Designing a minibinder against a ketosteroid isomerase-related protein

The target is a ketosteroid isomerase-related protein from Bacteroidota.

Target sequence: MATQQSNEQIVRALYEAAEVQDSKLFTSMFTPDGYFWDVSAGKKYYGEDIGNTVDIYAKAFPNMHRELLKVYVKDEENMVMVELTLNGTHNGPLELPLGTIPPTGKTINTPCADFFLLENGKIKQFHCYTAATILFAQIGLLDKIQL

Starting binder sequence: SRVKELLKKAVEYVRENPPNVDEDELEKFADELEKENPFLRILFQAFYGDVQKREAIKLFLGDEAEEFFRNN

Co-folded model of the target and the binder:
């Protein structure tokens, strides 16, 4: 009798932790050596720092909602891919590794692809590919660059 | 303009070399862009991430990637 959650169930639970902004729960779902890679921002987060990623985006977008569109599962490889959108209003500073973007008051609906490798019911690798050029266009950042 | 030309070169480099982008060259482009405007370094990193995203999706979805790209 199988008593553990499927890889899809685990990944969906991770998004629920992010939805309620429970950064401790979010972090606890990773293996001890697991990491979150914010690919578009160019930074990997390990250990307790993983929870900071939830806090960073929650600060920038207090009403952040991740709308899951489609979940692709490769159980033989313990891999999951999620197609989603990031939704919210940019009402706080967005503190990226390369610089902070002050709040703009603008609303986003940004495509994202998330890739997961799981190990023993926990997340070993989370690679987050936000369409950050779209996000920056949506918050008006491109208007501040003179070409 | 100088900024527009520099951005074009950086973008072309990233588009023509995935997945084998030379990290030293990437950093050189990023440094040059930052000297002109700190937001350009952030934008360049975001664009590089978009290229990486496309490659990752192709590898994961295989034949289904075309449908995904049509919807995104």
């Amino acid at each position: 009798m199988a008593t553990q959650q499927s890889n899809e169930q685990i990944v969906r639970a991770l998004y629920e932790a992010a939805e309620v902004q429970d950064s401790k729960l979010f972090t606890s779902m990773f293996t001890p050596d697991g990491y979150f890679w914010d690919v578009s921002a160019g930074k990997k987060y390990y250990g307790e720092d993983i929870g900071n990623t939830v806090d960073i985006y929650a600060k920038a977008f207090p009403n952040m909602h991740r709308e899951l569109l489609k979940v692709y599962v490769k159980d033989e490889e313990n891999m999951v891919m999620v197609e989603l959108t990031l939704n919210g209003t940019h009402n706080g500073p967005l503190e990226l590794p390369l610089g902070t973007i002050p709040p703009t008051g603008k609303t986003i609906n940004t495509p994202c692809a998330d890739f997961f490798l799981l190990e023993n019911g926990k997340i070993k690798q989370f690679h987050c590919y936000t369409a950050a050029t779209i996000l920056f266009a949506q918050i008006g950042l491109l208007d501040k660059i003179q070409l | 303009s100088r900024v527009k030309e520099l951005l074009k070169k950086a973008v072309e480099y990233v588009r023509e070399n995935p997945p084998n982008v030379d990290e030293d060259e990437l950093e050189k482009f990023a440094d040059e862009l930052e000297k002109e405007n700190p937001f350009l370094r952030i934008l360049f990193q975001a664009f590089y991430g978009d290229v990486q995203k496309r490659e990752a999706i192709k590898l994961f979805l295989g034949d289904e990637a075309e449908e995904f790209f049509r919807n995104n």

All structures and binding effects here are computed, not measured.

Problem: The starting binder is the current lead. What does F39D + L43N + D50V + Q52Y, all in its third helix, do?

Solution: This mutant is expected to hurt binding greatly, and has no reliable pose. Binder F39 and L43 originally meet target L141, L142 and I145, while D50 hydrogen-bonds to target T133 and Q52 touches target V39 and Y129. Polar side chains probably suit that hydrophobic patch poorly, and valine cannot replace the hydrogen bond, but no substitution is tested alone.

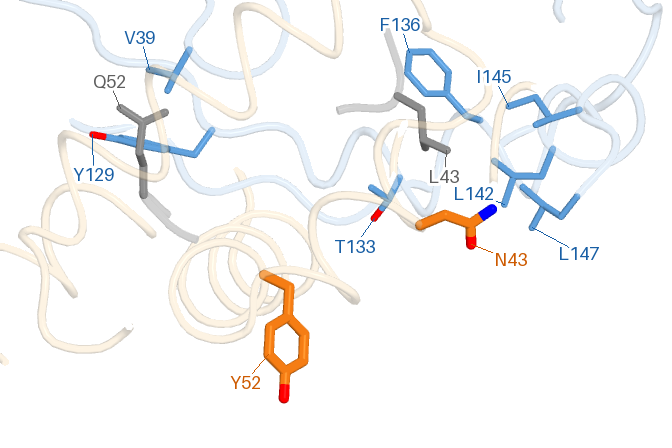
Q52→Y and L43→N overlaid on the earlier pose, with old side chains gray, new ones orange and target residues, including Y129 and L142, blue. Throughout, dashed lines are the polar contacts of just the one model drawn; only those that persist from model to model count as bonds in the text.

Problem: What follows from D50E + F68Y, in the third and fourth helices?

Solution: The pair is expected to help, and becomes the current lead. Binder position 50 trades its hydrogen bond to target T133 for contact with A131. Y68 keeps the contacts with target M81 and E83 and adds Y72. A hydroxyl-bearing ring may suit this partly polar surface, though either substitution could be responsible.

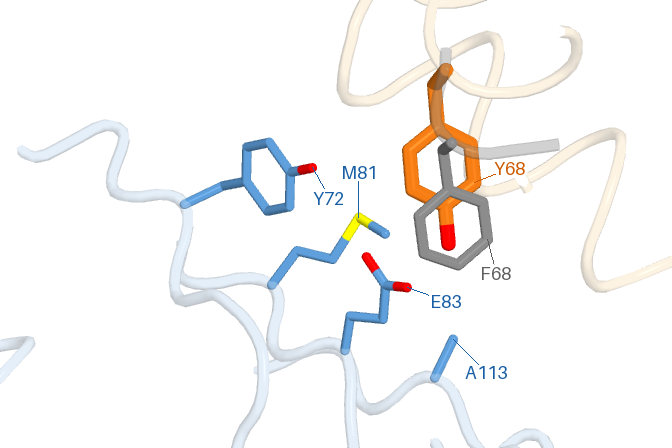
F68→Y beside target Y72, M81 and E83.

Problem: How does L40K + L43I + K53R + F60S, along the third helix, fare?

Solution: It is expected to hurt severely, leaving no dependable pose. In the current lead, binder F60 lies against target Y72, K74, M79, V80, M81 and F115, a surface serine is too small to cover. That is a plausible cause, although the mutant also alters binder L43, against target L142 and I145, and K53, against target A113 and Y129.

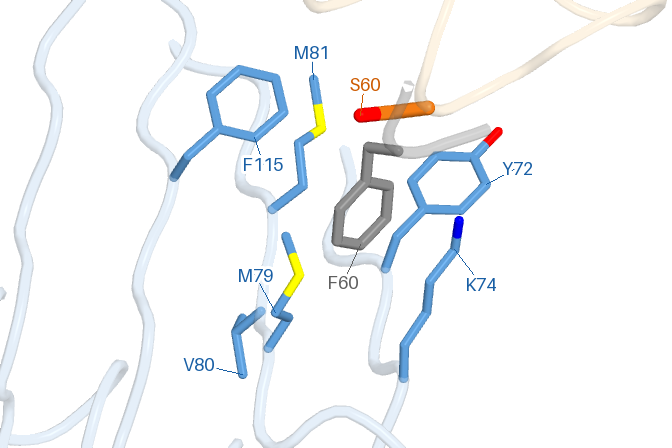
F60→S with target Y72, K74, M79, V80, M81 and F115.

Problem: What is the effect of A46Y + E50D, a turn apart on that helix?

Solution: The substitutions are expected to hurt a great deal, and the binder cannot be placed with confidence. Binder A46 sits against target A132, and E50 against A131. Since the starting binder accommodates D50, the likelier cause is tyrosine crowding a space that fits alanine.

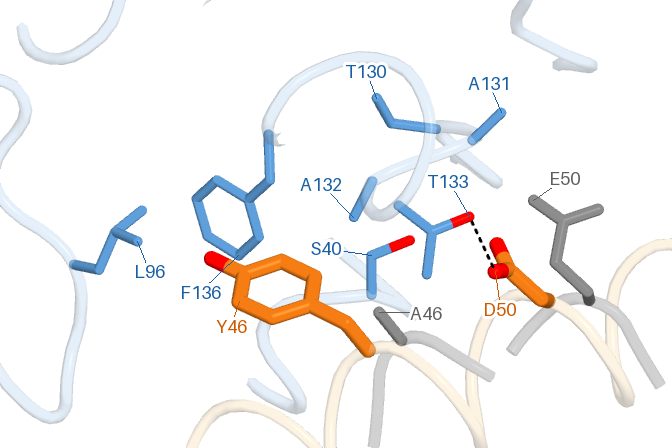
A46→Y and E50→D near target S40, A131, A132 and T133.

Problem: What happens with Q45Y alone, in the third helix?

Solution: Tyrosine is expected to help and is carried forward. Binder Q45 hydrogen-bonds to the backbone of target A41, whereas Y45 rests against A41 and G42. These small residues probably leave a surface that a flat ring covers well. Elsewhere, binder E23 gains a salt bridge with target K44 and binder Y48 meets target V39, while a few other contacts lapse.

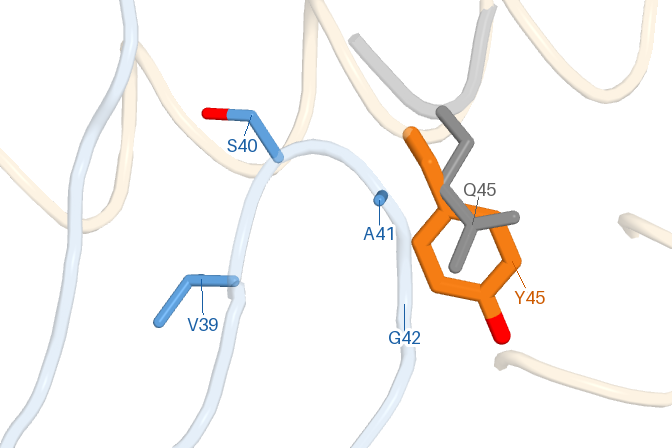
Q45→Y next to target A41 and G42.

Problem: How does E23P + K53G, in the second and third helices, compare?

Solution: This mutant is expected to hurt substantially. Proline removes the salt bridge to target K44. Binder K53 lies along target A113 and Y129, but glycine only grazes Y129 and F115. Both new residues also tend to destabilize helices, so lost contacts and a weakened fold may each contribute.

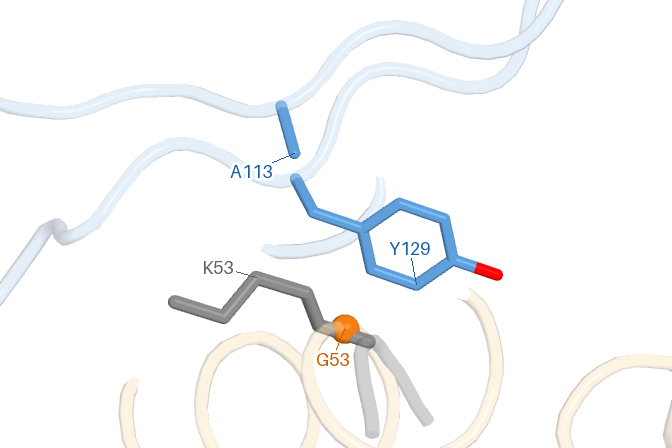
K53→G near target A113 and Y129.

Problem: What does I42A, in the third helix, do?

Solution: It is expected to help, giving the next current lead. Alanine touches target L98 and F136 just as isoleucine does, and binder F39 now reaches F136 too, although binder L43 loses target I145. A compact, helix-favoring side chain may let the helix settle better here.

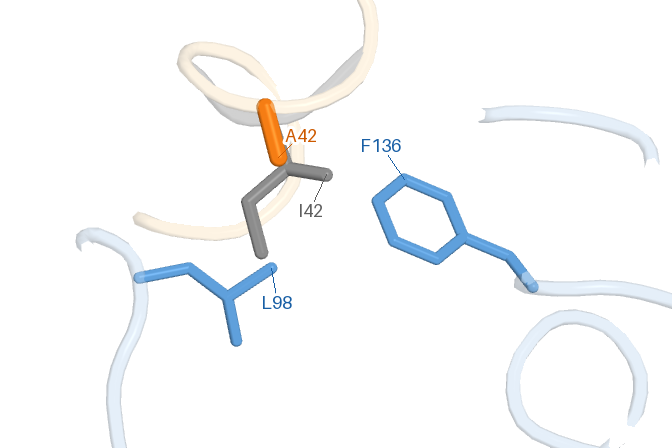
I42→A with target L98 and F136.

Problem: What comes of F39L, one turn earlier?

Solution: Predicted binding is essentially unchanged, and the substitution is not adopted. Binder F39 contacts target F136, L141, L142 and I145, while leucine keeps only L141 and I145. A smaller hydrophobic side chain apparently suffices.

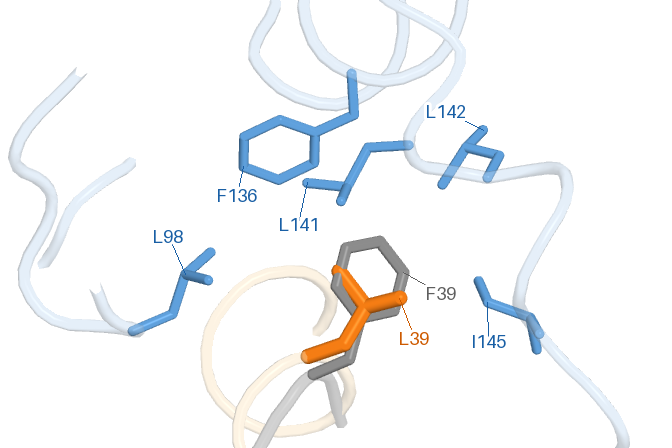
F39→L among target F136, L141, L142 and I145.

Problem: Does F29L, in the second helix, change anything?

Solution: It is expected to make no real difference, so the current lead stands. Neither side chain makes lasting contact with the target.

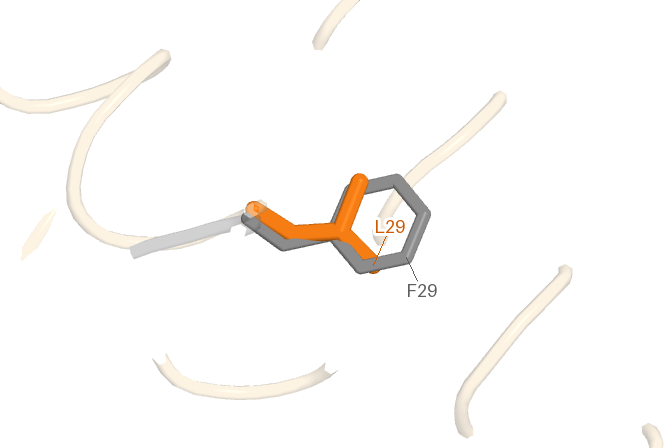
F29→L, with no target residue near enough to show.

Problem: What is the result of A46L + K53F, both in the third helix?

Solution: Together they are expected to hurt badly, and no credible pose emerges. Binder A46 comes close enough to target S40 for a hydrogen bond between backbones, so leucine, like tyrosine earlier, may be too bulky. Phenylalanine also replaces the flexible lysine against target A113 and Y129, so the cause remains uncertain.

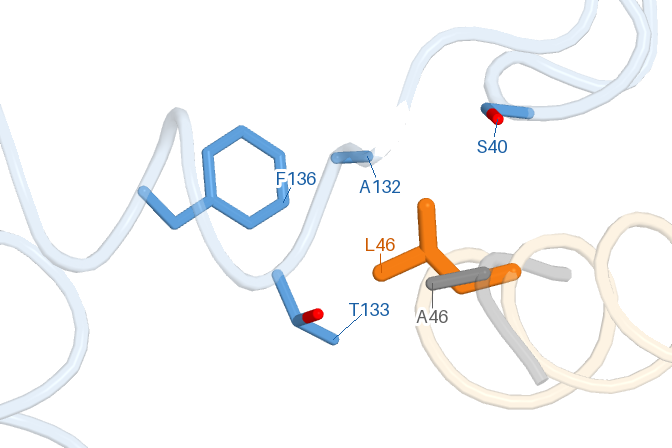
A46→L near target S40, A132, T133 and F136.

Problem: How does E16D + F39L + L59K, in the first and third helices, perform?

Solution: The combination is expected to help and becomes the current lead. Binder L39 again keeps target L141 and I145, and binder L43 picks up L142. Position 16 makes no stable target contact, and position 59 only brushes target K74 before and after. F39L alone is neutral, which points to the other substitutions or their combination, but the contacts offer no clear explanation.

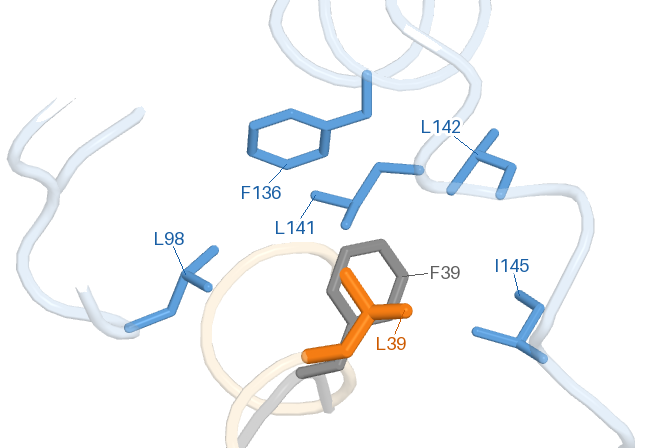
F39→L beside target L141, L142 and I145.

Problem: What does F29L do in this new background?

Solution: Again it is expected to neither help nor hurt, and is left out. Binder position 29 stays off the interface with either side chain.

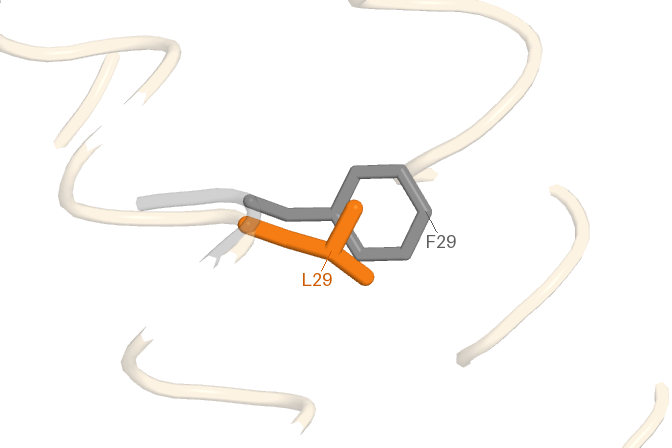
F29→L, shown without any nearby target residue.

Problem: What about P18A + P19S + K28E + F47Y, spread over a loop and the second and third helices?

Solution: This mutant is expected to help, and all four substitutions are kept. None of these positions touches the target consistently, before or after. The benefit may lie in the binder's own fold, but the contacts do not account for it.

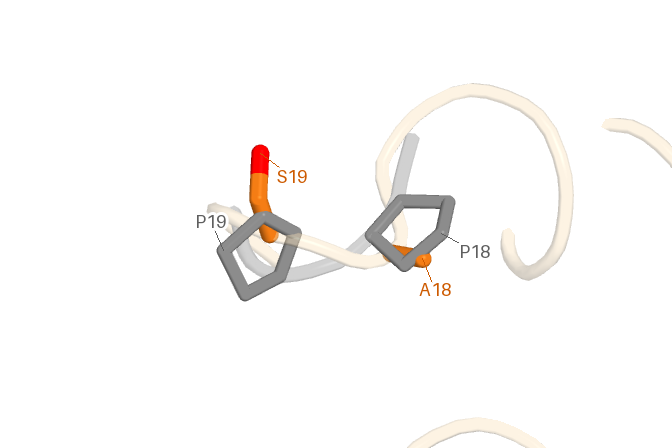
P18→A and P19→S, with no target residue close enough to draw.

Problem: Where does A42G + L43E + Q52I + F60M, all in the third helix, leave the design?

Solution: It is expected to hurt. Binder G42 only skims target L98 and F136, suggesting that alanine's methyl group is useful. E43 hydrogen-bonds to target T133 but loses L142 and brings a charge beside F136. I52 still meets target Y129. M60 retains most of the phenylalanine's partners and adds target V73, but loses F115 and the backbone hydrogen bond to K74. These effects cannot be separated.

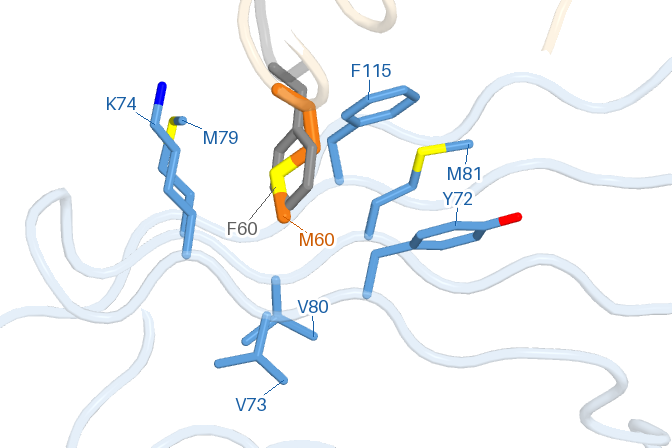
F60→M with target Y72, V73, K74, M81 and F115.

Problem: What does P38Y + L40V + L43M + Q52F, in the same helix, bring?

Solution: These substitutions are expected to hurt considerably. Binder positions 38, 40 and 52 keep their respective target neighbors, L98, L147 (faintly) and Y129. M43 holds target L142 but exchanges F136 for I145, and the backbone bond between binder A46 and target S40 disappears. The helix may sit differently, though such modest contact changes hardly explain so large a loss.

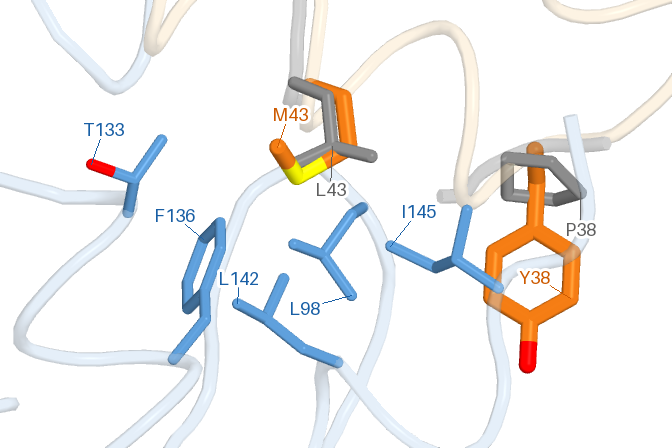
L43→M and P38→Y near target L98, F136, L142 and I145.

Problem: How does L43Y + Y45I + Y48T, also in the third helix, turn out?

Solution: It is expected to hurt heavily. Binder Y43 exchanges target F136 for T133, I45 keeps A41 but loses G42, and T48 gives up the tyrosine's contacts with W37 and V39. The salt bridge to target K44 and the backbone bond to S40 also vanish. Short, branched side chains probably cannot cover this surface as rings do, though L43Y may share the blame.

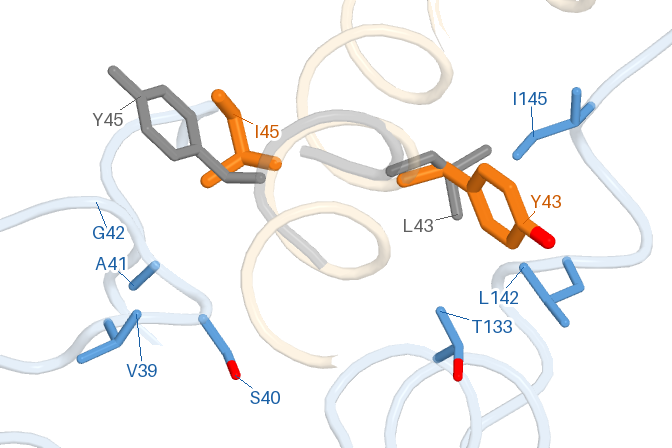
L43→Y and Y45→I with target A41, G42, T133 and L142.

The best design overall carries E16D + P18A + P19S + K28E + F39L + I42A + Q45Y + F47Y + D50E + L59K + F68Y. It is predicted to bind far better than the starting binder, with a confidently modelled interface.

Final binder sequence: SRVKELLKKAVEYVRDNASNVDEDELEEFADELEKENPLLRALFYAYYGEVQKREAIKKFLGDEAEEYFRNN

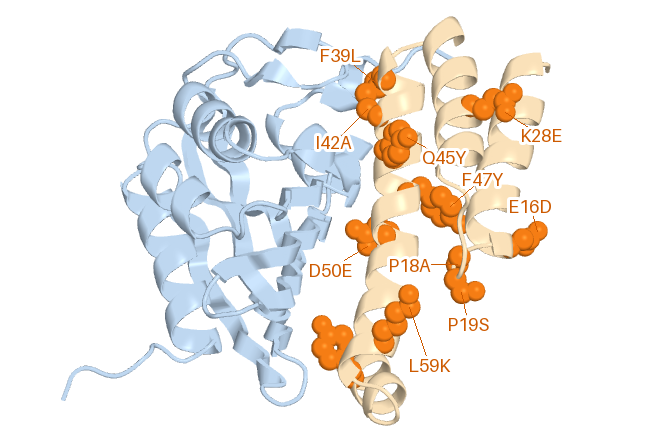
The final complex, with the target pale blue, the binder pale orange and side chains that differ from the start as orange spheres.

The predictions favor a binder whose third helix carries most of the interface. At one end, they favor leucine or phenylalanine at binder position 39 against target L141 and I145, and leucine at 43 against target F136 and L142. Alanine suits position 42, against target L98 and F136, and position 46, close to target S40 and A132. Tyrosines at 45 and 48 cover the target strand and turn from W37 to G42.

Farther along, the favored design keeps binder Q52 and K53 against target Y129, and the ring of F60 across target Y72, K74, M79 to M81 and F115. Outside that helix, binder Y68 meets target M81 and hydrogen-bonds to E83, and binder E23 pairs with target K44.

The predictions disfavor polar residues at binder positions 39 and 43, bulk at 46, glycine at 42 or 53, proline at 23, replacement of Q52 or K53, and loss of the rings at 45, 48 and 60. Every mutant that replaces L43 is predicted to do worse, even with another hydrophobic residue. These cautions come from combined substitutions, so they are less certain than the isolated predicted gains from Q45Y and I42A.